# Recognising Acylphosphatase with a Nanobody: A Case Study

The target is acylphosphatase, a small enzyme that hydrolyses acylphosphates. The binder is a nanobody, a single antibody domain that usually meets its target through three variable loops, CDR1 to CDR3. Both chains are numbered sequentially from the first residue shown.

Target sequence: MGRKSIKARIIGSVQGVGFRWHIYTKAKNLGLRGYVRNLKDGTVEAVFSGDDDKVEKMLEHCYKGPSYALVNRVDIENVDKVSEKGFEIRL

Starting nanobody: EVKLVESGGGLVQPGGSLRLSCAASGSISVYPLMGWYRQTPGKQRDLVADIASGGDTNYGDSVKGRFTISRDNTKNTVYLQMNSLKPEDTAVYYCYGMGPLDDVYWGQGTQVTVSS

This is the structural model for those sequences.
Amino acid sequence: MGRKSIKARIIGSVQGVGFRWHIYTKAKNLGLRGYVRNLKDGTVEAVFSGDDDKVEKMLEHCYKGPSYALVNRVDIENVDKVSEKGFEIRL
Amino acid sequence: EVKLVESGGGLVQPGGSLRLSCAASGSISVYPLMGWYRQTPGKQRDLVADIASGGDTNYGDSVKGRFTISRDNTKNTVYLQMNSLKPEDTAVYYCYGMGPLDDVYWGQGTQVTVSS
Repeated sequence: MGRKSIKARIIGSVQGVGFRWHIYTKAKNLGLRGYVRNLKDGTVEAVFSGDDDKVEKMLEHCYKGPSYALVNRVDIENVDKVSEKGFEIRL
Repeated sequence: EVKLVESGGGLVQPGGSLRLSCAASGSISVYPLMGWYRQTPGKQRDLVADIASGGDTNYGDSVKGRFTISRDNTKNTVYLQMNSLKPEDTAVYYCYGMGPLDDVYWGQGTQVTVSS
């Protein structure tokens, strides 16, 4: 019954390790909308919108990260609306 | 490391068409994502289109239905077919490629000018 939209901030050694591509492929496979980008403070920001169970699976991928990433923490907040029709990497 | 060289830009009248090419000096099959951004003076670069190695495409809202991105791995080239061009499409168009470790490479840019 549930759909949700969340913004995740991924903190750790997470830039320059293929994290945006990792998130892109997983989100596309799960049918999620939103985006992922690198922030100037060295973190990765991602927004996911879709079915509750798919968003939870996506968060598992965020906590794990790609092989060279070290994820220390993922901060999550609910958001109201996602304007994207698909999932994109923002440069 | 691969070098990206854009070509195909120029002056065109409103309603016209151009085809941009981005030739890579090495294999593009190793690039998860390739695409195009554009920039007008004093503004940030905006996504035009990108295409994943698996064939999925993504388009900026202002170009959907008018532009088509494609890639030809045998020629190591990404194409942008631009139809129904408008003065608002005037910009420098930059090719980019993203490597598997999130490393991003840019071309030097090619000018597209849509003007009567």

The structures and the binding changes described here are a computational model's predictions; none was measured in an experiment.

## The site at the start

In the starting model, the nanobody covered a mixed surface. Its nonpolar part comprised target W21 on a helix, I89 on a strand and L91 in a loop. Binder P32 (CDR1) lay against W21, while L33 (CDR1) and M98 (CDR3) met I89. Around L91 gathered Y96 and V104 of CDR3 and the framework residues Y37 and W106, with the Y37 side chain also hydrogen-bonding to the L91 backbone.

The charged part was formed by target R20 and K28, both helical. Binder D102 (CDR3) made a salt bridge with R20 and also touched G18, and D56 (CDR2) sat against K28.

Each step below changed the best design so far, called the parent.

## Step 1: Y96L, M98Q and V104T

Three CDR3 substitutions were made together: Y96L, M98Q and V104T. The variant was expected to be a weaker binder, so the starting design remained the parent. Y96 and V104 had covered target L91, and M98 had covered I89. The model could not place the new side chains reliably. A likely contributor is that glutamine and threonine brought polar groups to a nonpolar area, but the three effects cannot be separated.

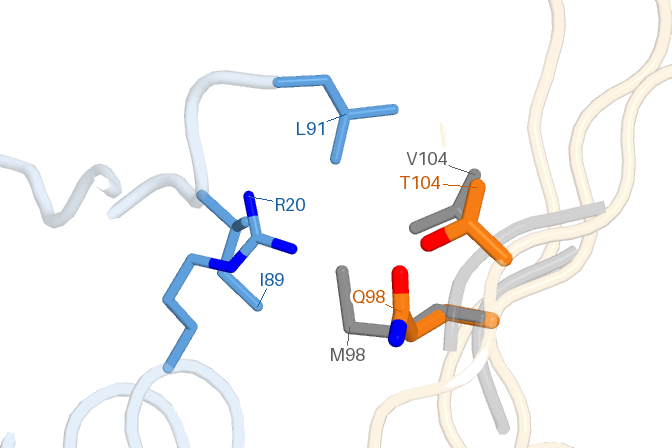
M98Q and V104T near target R20, I89 and L91, with the old side chains gray, the new ones orange, the target's residues blue, and the variant laid onto the earlier design's pose. Throughout, dashed lines are the polar contacts of just the one model drawn; the discussion ignores those that don't recur across predictions.

## Step 2: S53Y

One CDR2 residue was replaced, S53Y. Predicted affinity increased greatly, and S53Y became part of the parent. S53 had made no lasting contact, whereas Y53 lay flat surface to surface with nothing less than the target's largest nonpolar side chain here, W21. The whole pose shifted as well: binder V30 reached W21, L33 reached L91, and the G54 backbone hydrogen-bonded to target Y24. D102 lost some contact with R20. The large aromatic side chain probably suited W21, though the shift may have contributed too.

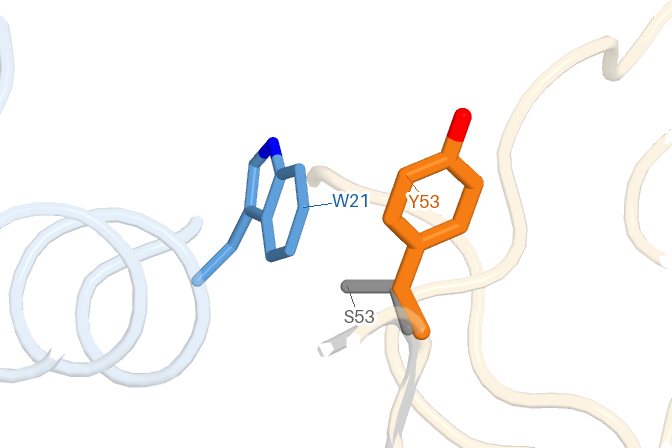
S53Y beside target W21, with the old binder laid onto the new pose.

## Step 3: D56R, P100K and L101I

This step combined D56R in CDR2 with P100K and L101I in CDR3. By the model, the variant was much less likely to bind, and the parent stood. In the shifted pose, D56 bridged to target K28 and hydrogen-bonded to Y24 and to the F87 backbone. P100 rested on W21, and L101 only grazed the loop from G16 to G18. No dependable placement emerged for the replacements. Arginine would set a positive charge near positive K28, a plausible reason for the drop, but the other two substitutions may share in it.

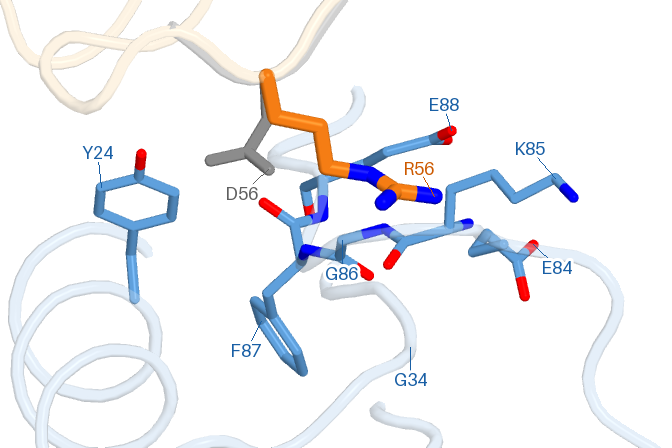
D56R near target Y24, F87 and E88, with the variant laid onto the earlier design's pose.

## Step 4: D50E and T57Y

Two CDR2 substitutions came next, D50E and T57Y. The pair scored above the parent and was carried forward. D50 had made only slight contact with target I89; E50, with its longer side chain, settled against L91. Nearby, binder A52 gained contact with I89. T57 had just reached E88, and Y57 found no stable partner. The added reach of glutamate may explain the gain, although the pair was never split.

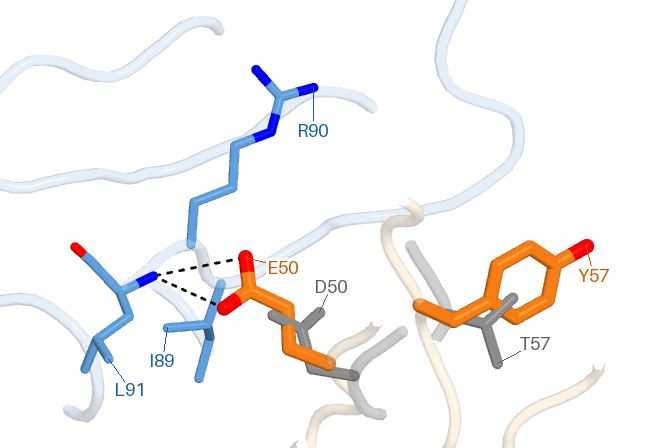
D50E and T57Y near target I89, R90 and L91.

## Step 5: Y57T and Y96L

Here Y57T restored the original CDR2 residue, and Y96L changed CDR3. Predicted affinity increased again, and both substitutions entered the parent. Y57 and Y96 had each lacked a steady contact in this pose. T57 regained its light touch on target E88, while L96 nestled against L91. Binder D56 also gained contact with E88, and D102 with G18. A nonpolar leucine is a natural match for L91, which may be part of the reason.

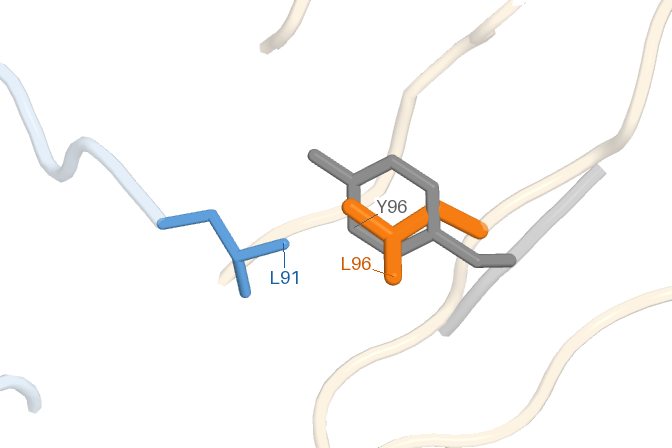
Y96L beside target L91.

## Step 6: Y53H, G55T and D102T

Y53H and G55T in CDR2 were joined by D102T in CDR3. The variant scored far below the parent, by the model, and was dropped. Y53 had covered target W21, and G55 had made a passing contact with Y24. D102 had done more: a salt bridge with R20, side-chain hydrogen bonds to the backbone of G16, V17 and G18, and close contact with G16 and G18. The new arrangement could not be predicted with confidence. Threonine has no charge to offer R20, which probably hurt, but the share of each substitution is unknown.

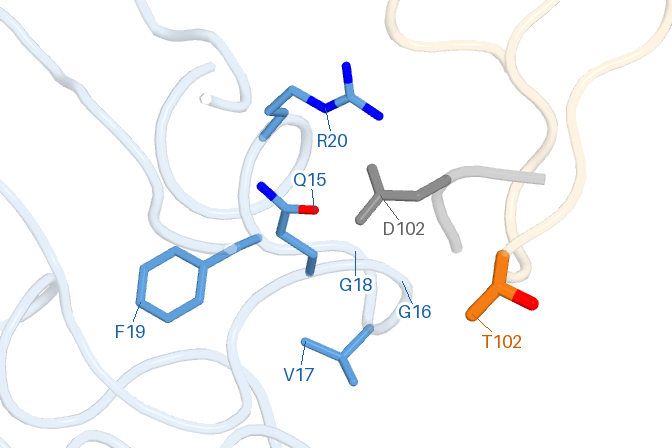
D102T near target G16, V17, G18 and R20, with the variant laid onto the earlier design's pose.

## Step 7: L101F

A single CDR3 substitution, L101F, was tried. The model expected essentially unchanged binding, and the parent was kept. Like L101 before it, F101 only skimmed target G16, V17 and G18. Neighbouring D102 lost its contact with G18. The larger ring evidently found no new surface to cover.

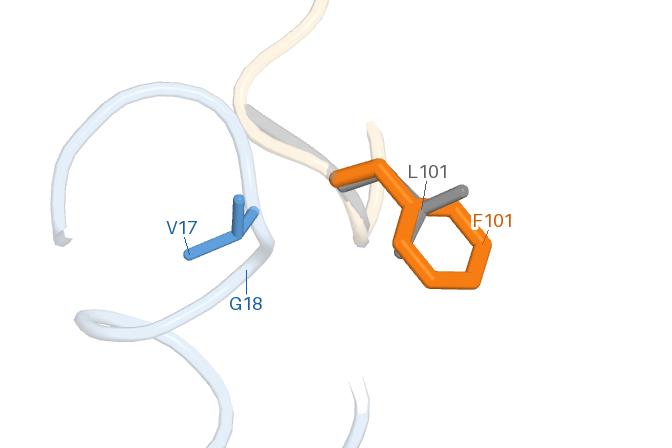
L101F near target V17 and G18.

## Step 8: L33V and Y53L

L33V in CDR1 was paired with Y53L in CDR2. Predicted affinity decreased sharply, leaving the parent in place. L33 had filled the space beside target I89 and L91, and Y53 had lain against W21. The replacements had no trustworthy modelled position. Both are nonpolar, so polarity is not the issue; valine is smaller than leucine, and leucine lacks tyrosine's ring. Lost contact area is a reasonable inference, but not one that can be assigned to either position.

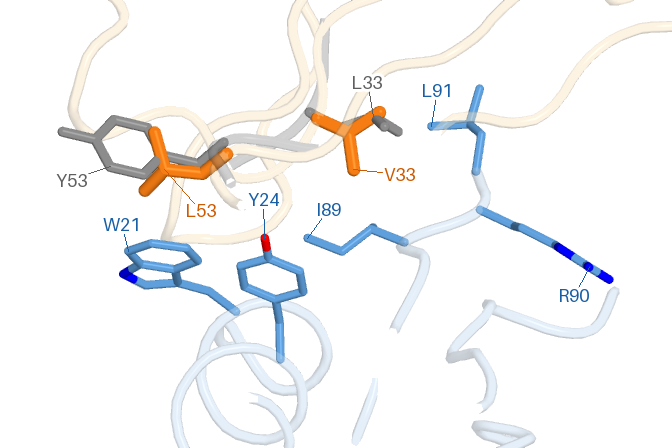
L33V and Y53L near target W21, I89 and L91, with the variant laid onto the earlier design's pose.

## Step 9: S29T, P32A and P100R

S29T and P32A in CDR1 were combined with P100R in CDR3. The variant was expected to be a stronger binder and became the parent. Position 29 had no steady contact before or after. A32 kept the contact with target W21 that P32 had made. P100 had only lightly met G18 and W21, whereas R100 lay firmly along W21. The longer side chain at 100 may account for the gain, though the three were not tested apart.

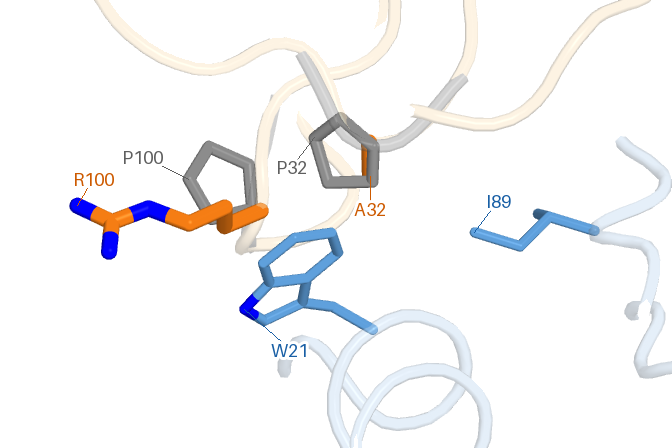
P32A and P100R near target W21 and I89.

## Step 10: A32P and E50D

Two positions returned to their starting residues: A32P in CDR1 and E50D in CDR2. The result was predicted to bind much more weakly, and the parent was unchanged. P32 still met target W21. E50, which by now lay against R90 and hydrogen-bonded to the L91 backbone, gave way to a D50 that merely grazed I89. Binder Y37, A52 and D56 also lost contacts, with L91, I89 and E88 respectively. Aspartate's shorter reach fits these losses, but A32P cannot be cleared.

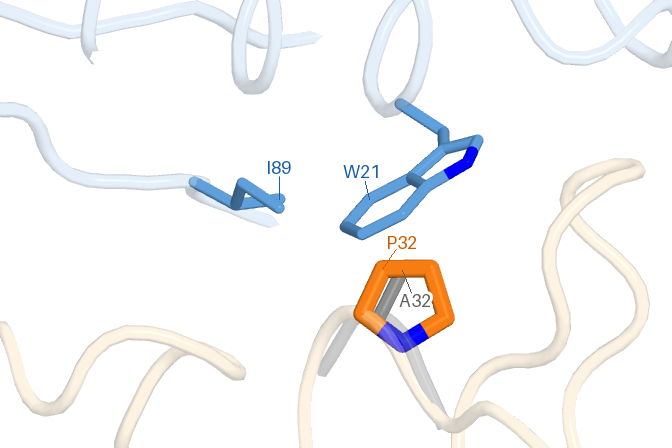
A32P near target W21 and I89.

## Step 11: G54M, D56Y and N58D

Three CDR2 residues changed: G54M, D56Y and N58D. By the model, binding became far less likely, so none was kept. G54 had supplied a backbone hydrogen bond to target Y24, D56 its salt bridge with K28 and its hydrogen bonds to Y24 and the F87 backbone, and N58 a contact with R90. The new contacts could not be modelled reliably. Tyrosine cannot replace aspartate's charge opposite K28, a probable cost within an unresolved trio.

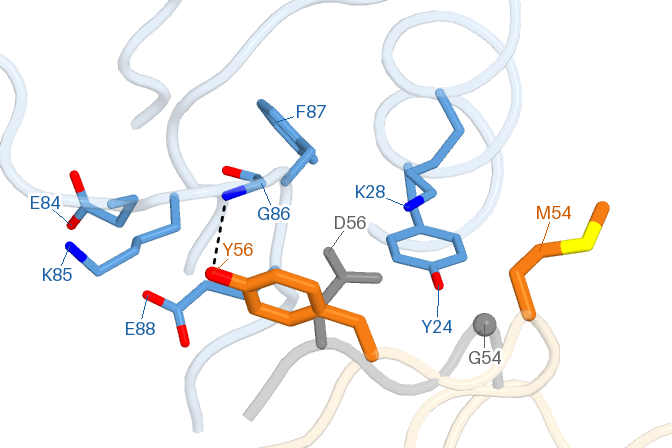
D56Y and G54M near target Y24, K28, F87 and E88.

## Step 12: A32E, E50M and D102E

A32E, E50M and D102E touched all three CDRs at once. Predicted affinity dropped steeply, and the parent held. A32 had rested on target W21, E50 had engaged R90 and the L91 backbone, and D102 had bound R20 and the G16 to G18 loop. The model gave no secure position for the substitutes. D102E kept the negative charge, so charge loss there is not the answer; methionine at 50, however, cannot make glutamate's side-chain hydrogen bond. That may be one cause among several.

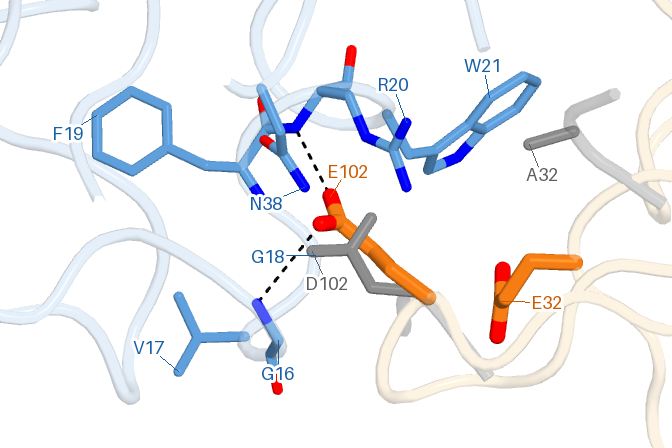
D102E and A32E near target G16, G18, R20 and W21.

## Step 13: R100F

One CDR3 residue changed, R100F. The variant scored far below the parent, by the model, and was not adopted. R100 had lain along target W21; F100 had no reliable placement. Because this substitution stood alone, the predicted loss belongs to it. The contacts do not explain it: an aromatic residue might have been expected to suit W21.

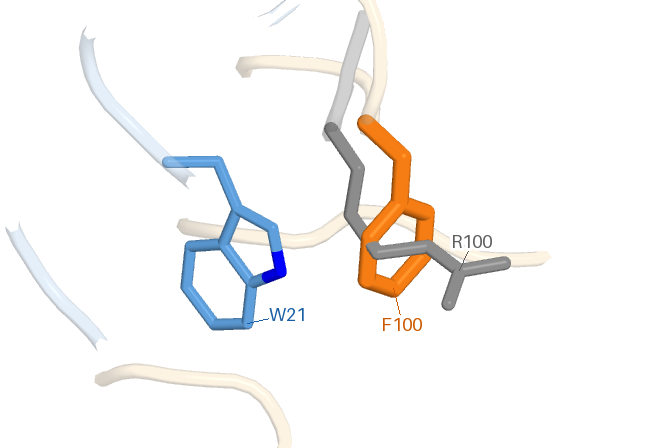
R100F beside target W21.

## Step 14: L33F, L96K and D102F

L33F in CDR1 was combined with L96K and D102F in CDR3. The model predicted a much weaker binder, and the parent remained. L33 had covered target I89 and L91, L96 had covered L91, and D102 had held R20 and the neighbouring loop. Where the new residues would sit was unclear. Lysine puts a charge where L91 offers a nonpolar surface, and phenylalanine cannot form a salt bridge with R20; either could contribute.

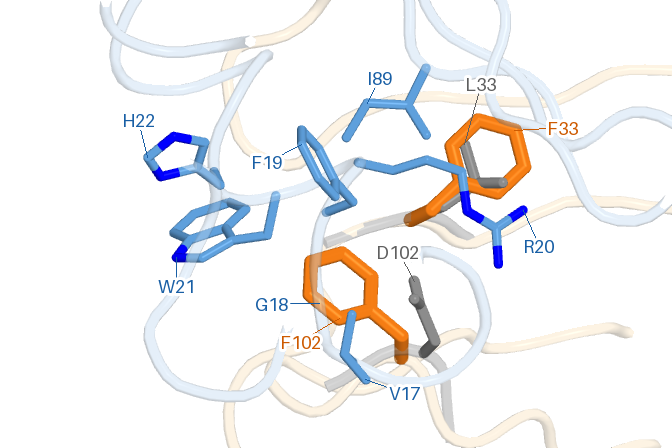
D102F and L33F near target G18, R20, W21 and I89, with the variant laid onto the earlier design's pose.

## Step 15: E50A, M98A and D102Y

E50A in CDR2 accompanied M98A and D102Y in CDR3. Expected binding was far weaker, and the parent was retained. E50 had contacted target R90 and the L91 backbone, M98 had lain against R20, and D102 had paired with R20 and bound the G16 to G18 backbone. No convincing pose replaced these contacts. Both acidic side chains were gone, a likely but unseparated loss.

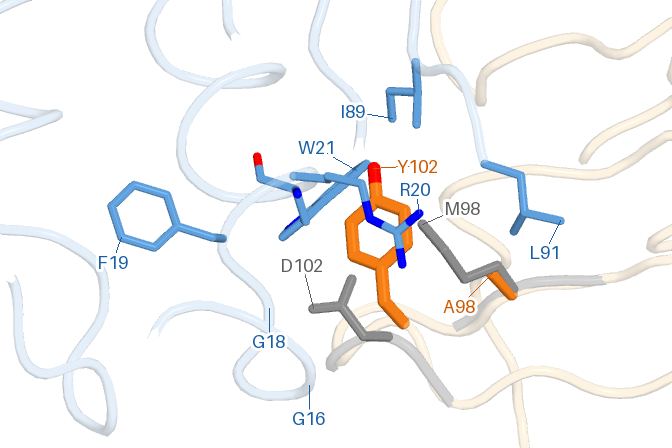
D102Y and M98A near target G18, R20, I89 and L91, with the variant laid onto the earlier design's pose.

## Step 16: E50W, G54K and D102Y

E50W and G54K in CDR2 were made with D102Y in CDR3. The variant was much less likely to bind, by the model, and the parent stood. At stake were E50's contacts with target R90 and L91, the G54 backbone hydrogen bond to Y24, and D102's links to R20 and the G16 to G18 loop. The modelled pose was too uncertain to show what took their place. Tryptophan and tyrosine again removed both acids, which probably mattered.

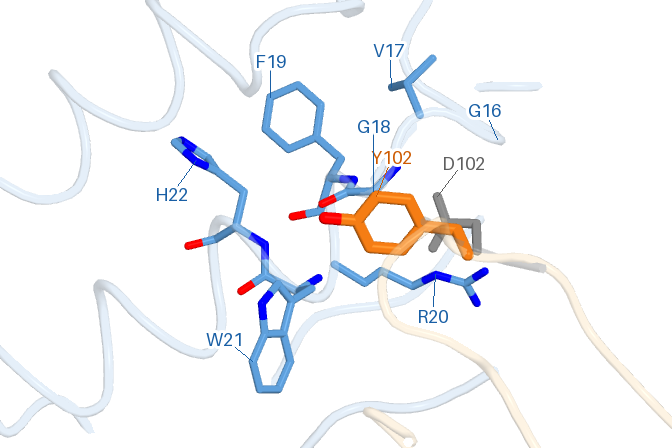
D102Y near target G16, V17, G18 and R20, with the variant laid onto the earlier design's pose.

## The resulting design

The best design was the parent formed in step 9. It differs from the start by S29T, P32A, D50E, S53Y, Y96L and P100R, and is predicted to bind far more strongly.

Final nanobody: EVKLVESGGGLVQPGGSLRLSCAASGSITVYALMGWYRQTPGKQRDLVAEIAYGGDTNYGDSVKGRFTISRDNTKNTVYLQMNSLKPEDTAVYYCLGMGRLDDVYWGQGTQVTVSS

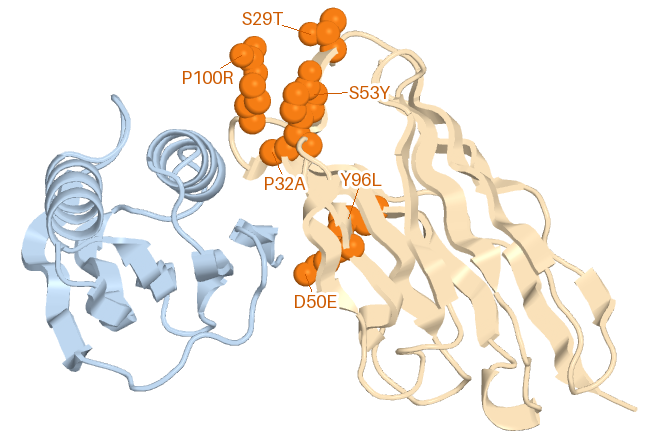
The whole final complex, with the target pale blue, the binder pale orange, and the side chains that differ from the start shown as orange spheres.

## What this target wants from a binder

The predictions favor a large aromatic side chain at binder position 53, facing target W21. S53Y alone brought a large predicted gain; histidine and leucine appeared only in losing combinations. Arginine is favored at 100, also against W21: phenylalanine alone was predicted to be much worse, for reasons the contacts leave open. At 32, small alanine suffices.

Around target I89 and L91, the predictions favor leucine at 33 and 96. Valine or phenylalanine at 33, and lysine at 96, occurred only in losing groups. Y96L itself lost in one group and gained in another, so its value may depend on the pose and its companions.

Acids appear to suit three places: D102 for target R20 and the G16 to G18 backbone, D56 for K28, Y24 and the F87 backbone, and E50 for R90 and the L91 backbone. Every replacement tried at 102 fell far short, even glutamate, which suggests that size matters there as well as charge. All of those trials, like those at 56, carried other substitutions, so the evidence is consistent rather than conclusive. At 50, glutamate's length seems preferable to aspartate's.

Glycine at 54 is best left alone, with the same caution. Positions 57 and 101 touch the target only lightly and look like poor places to seek gains. Above all, the predictions advise against removing the acids at 50, 56 and 102, or placing polar or charged groups against I89 and L91.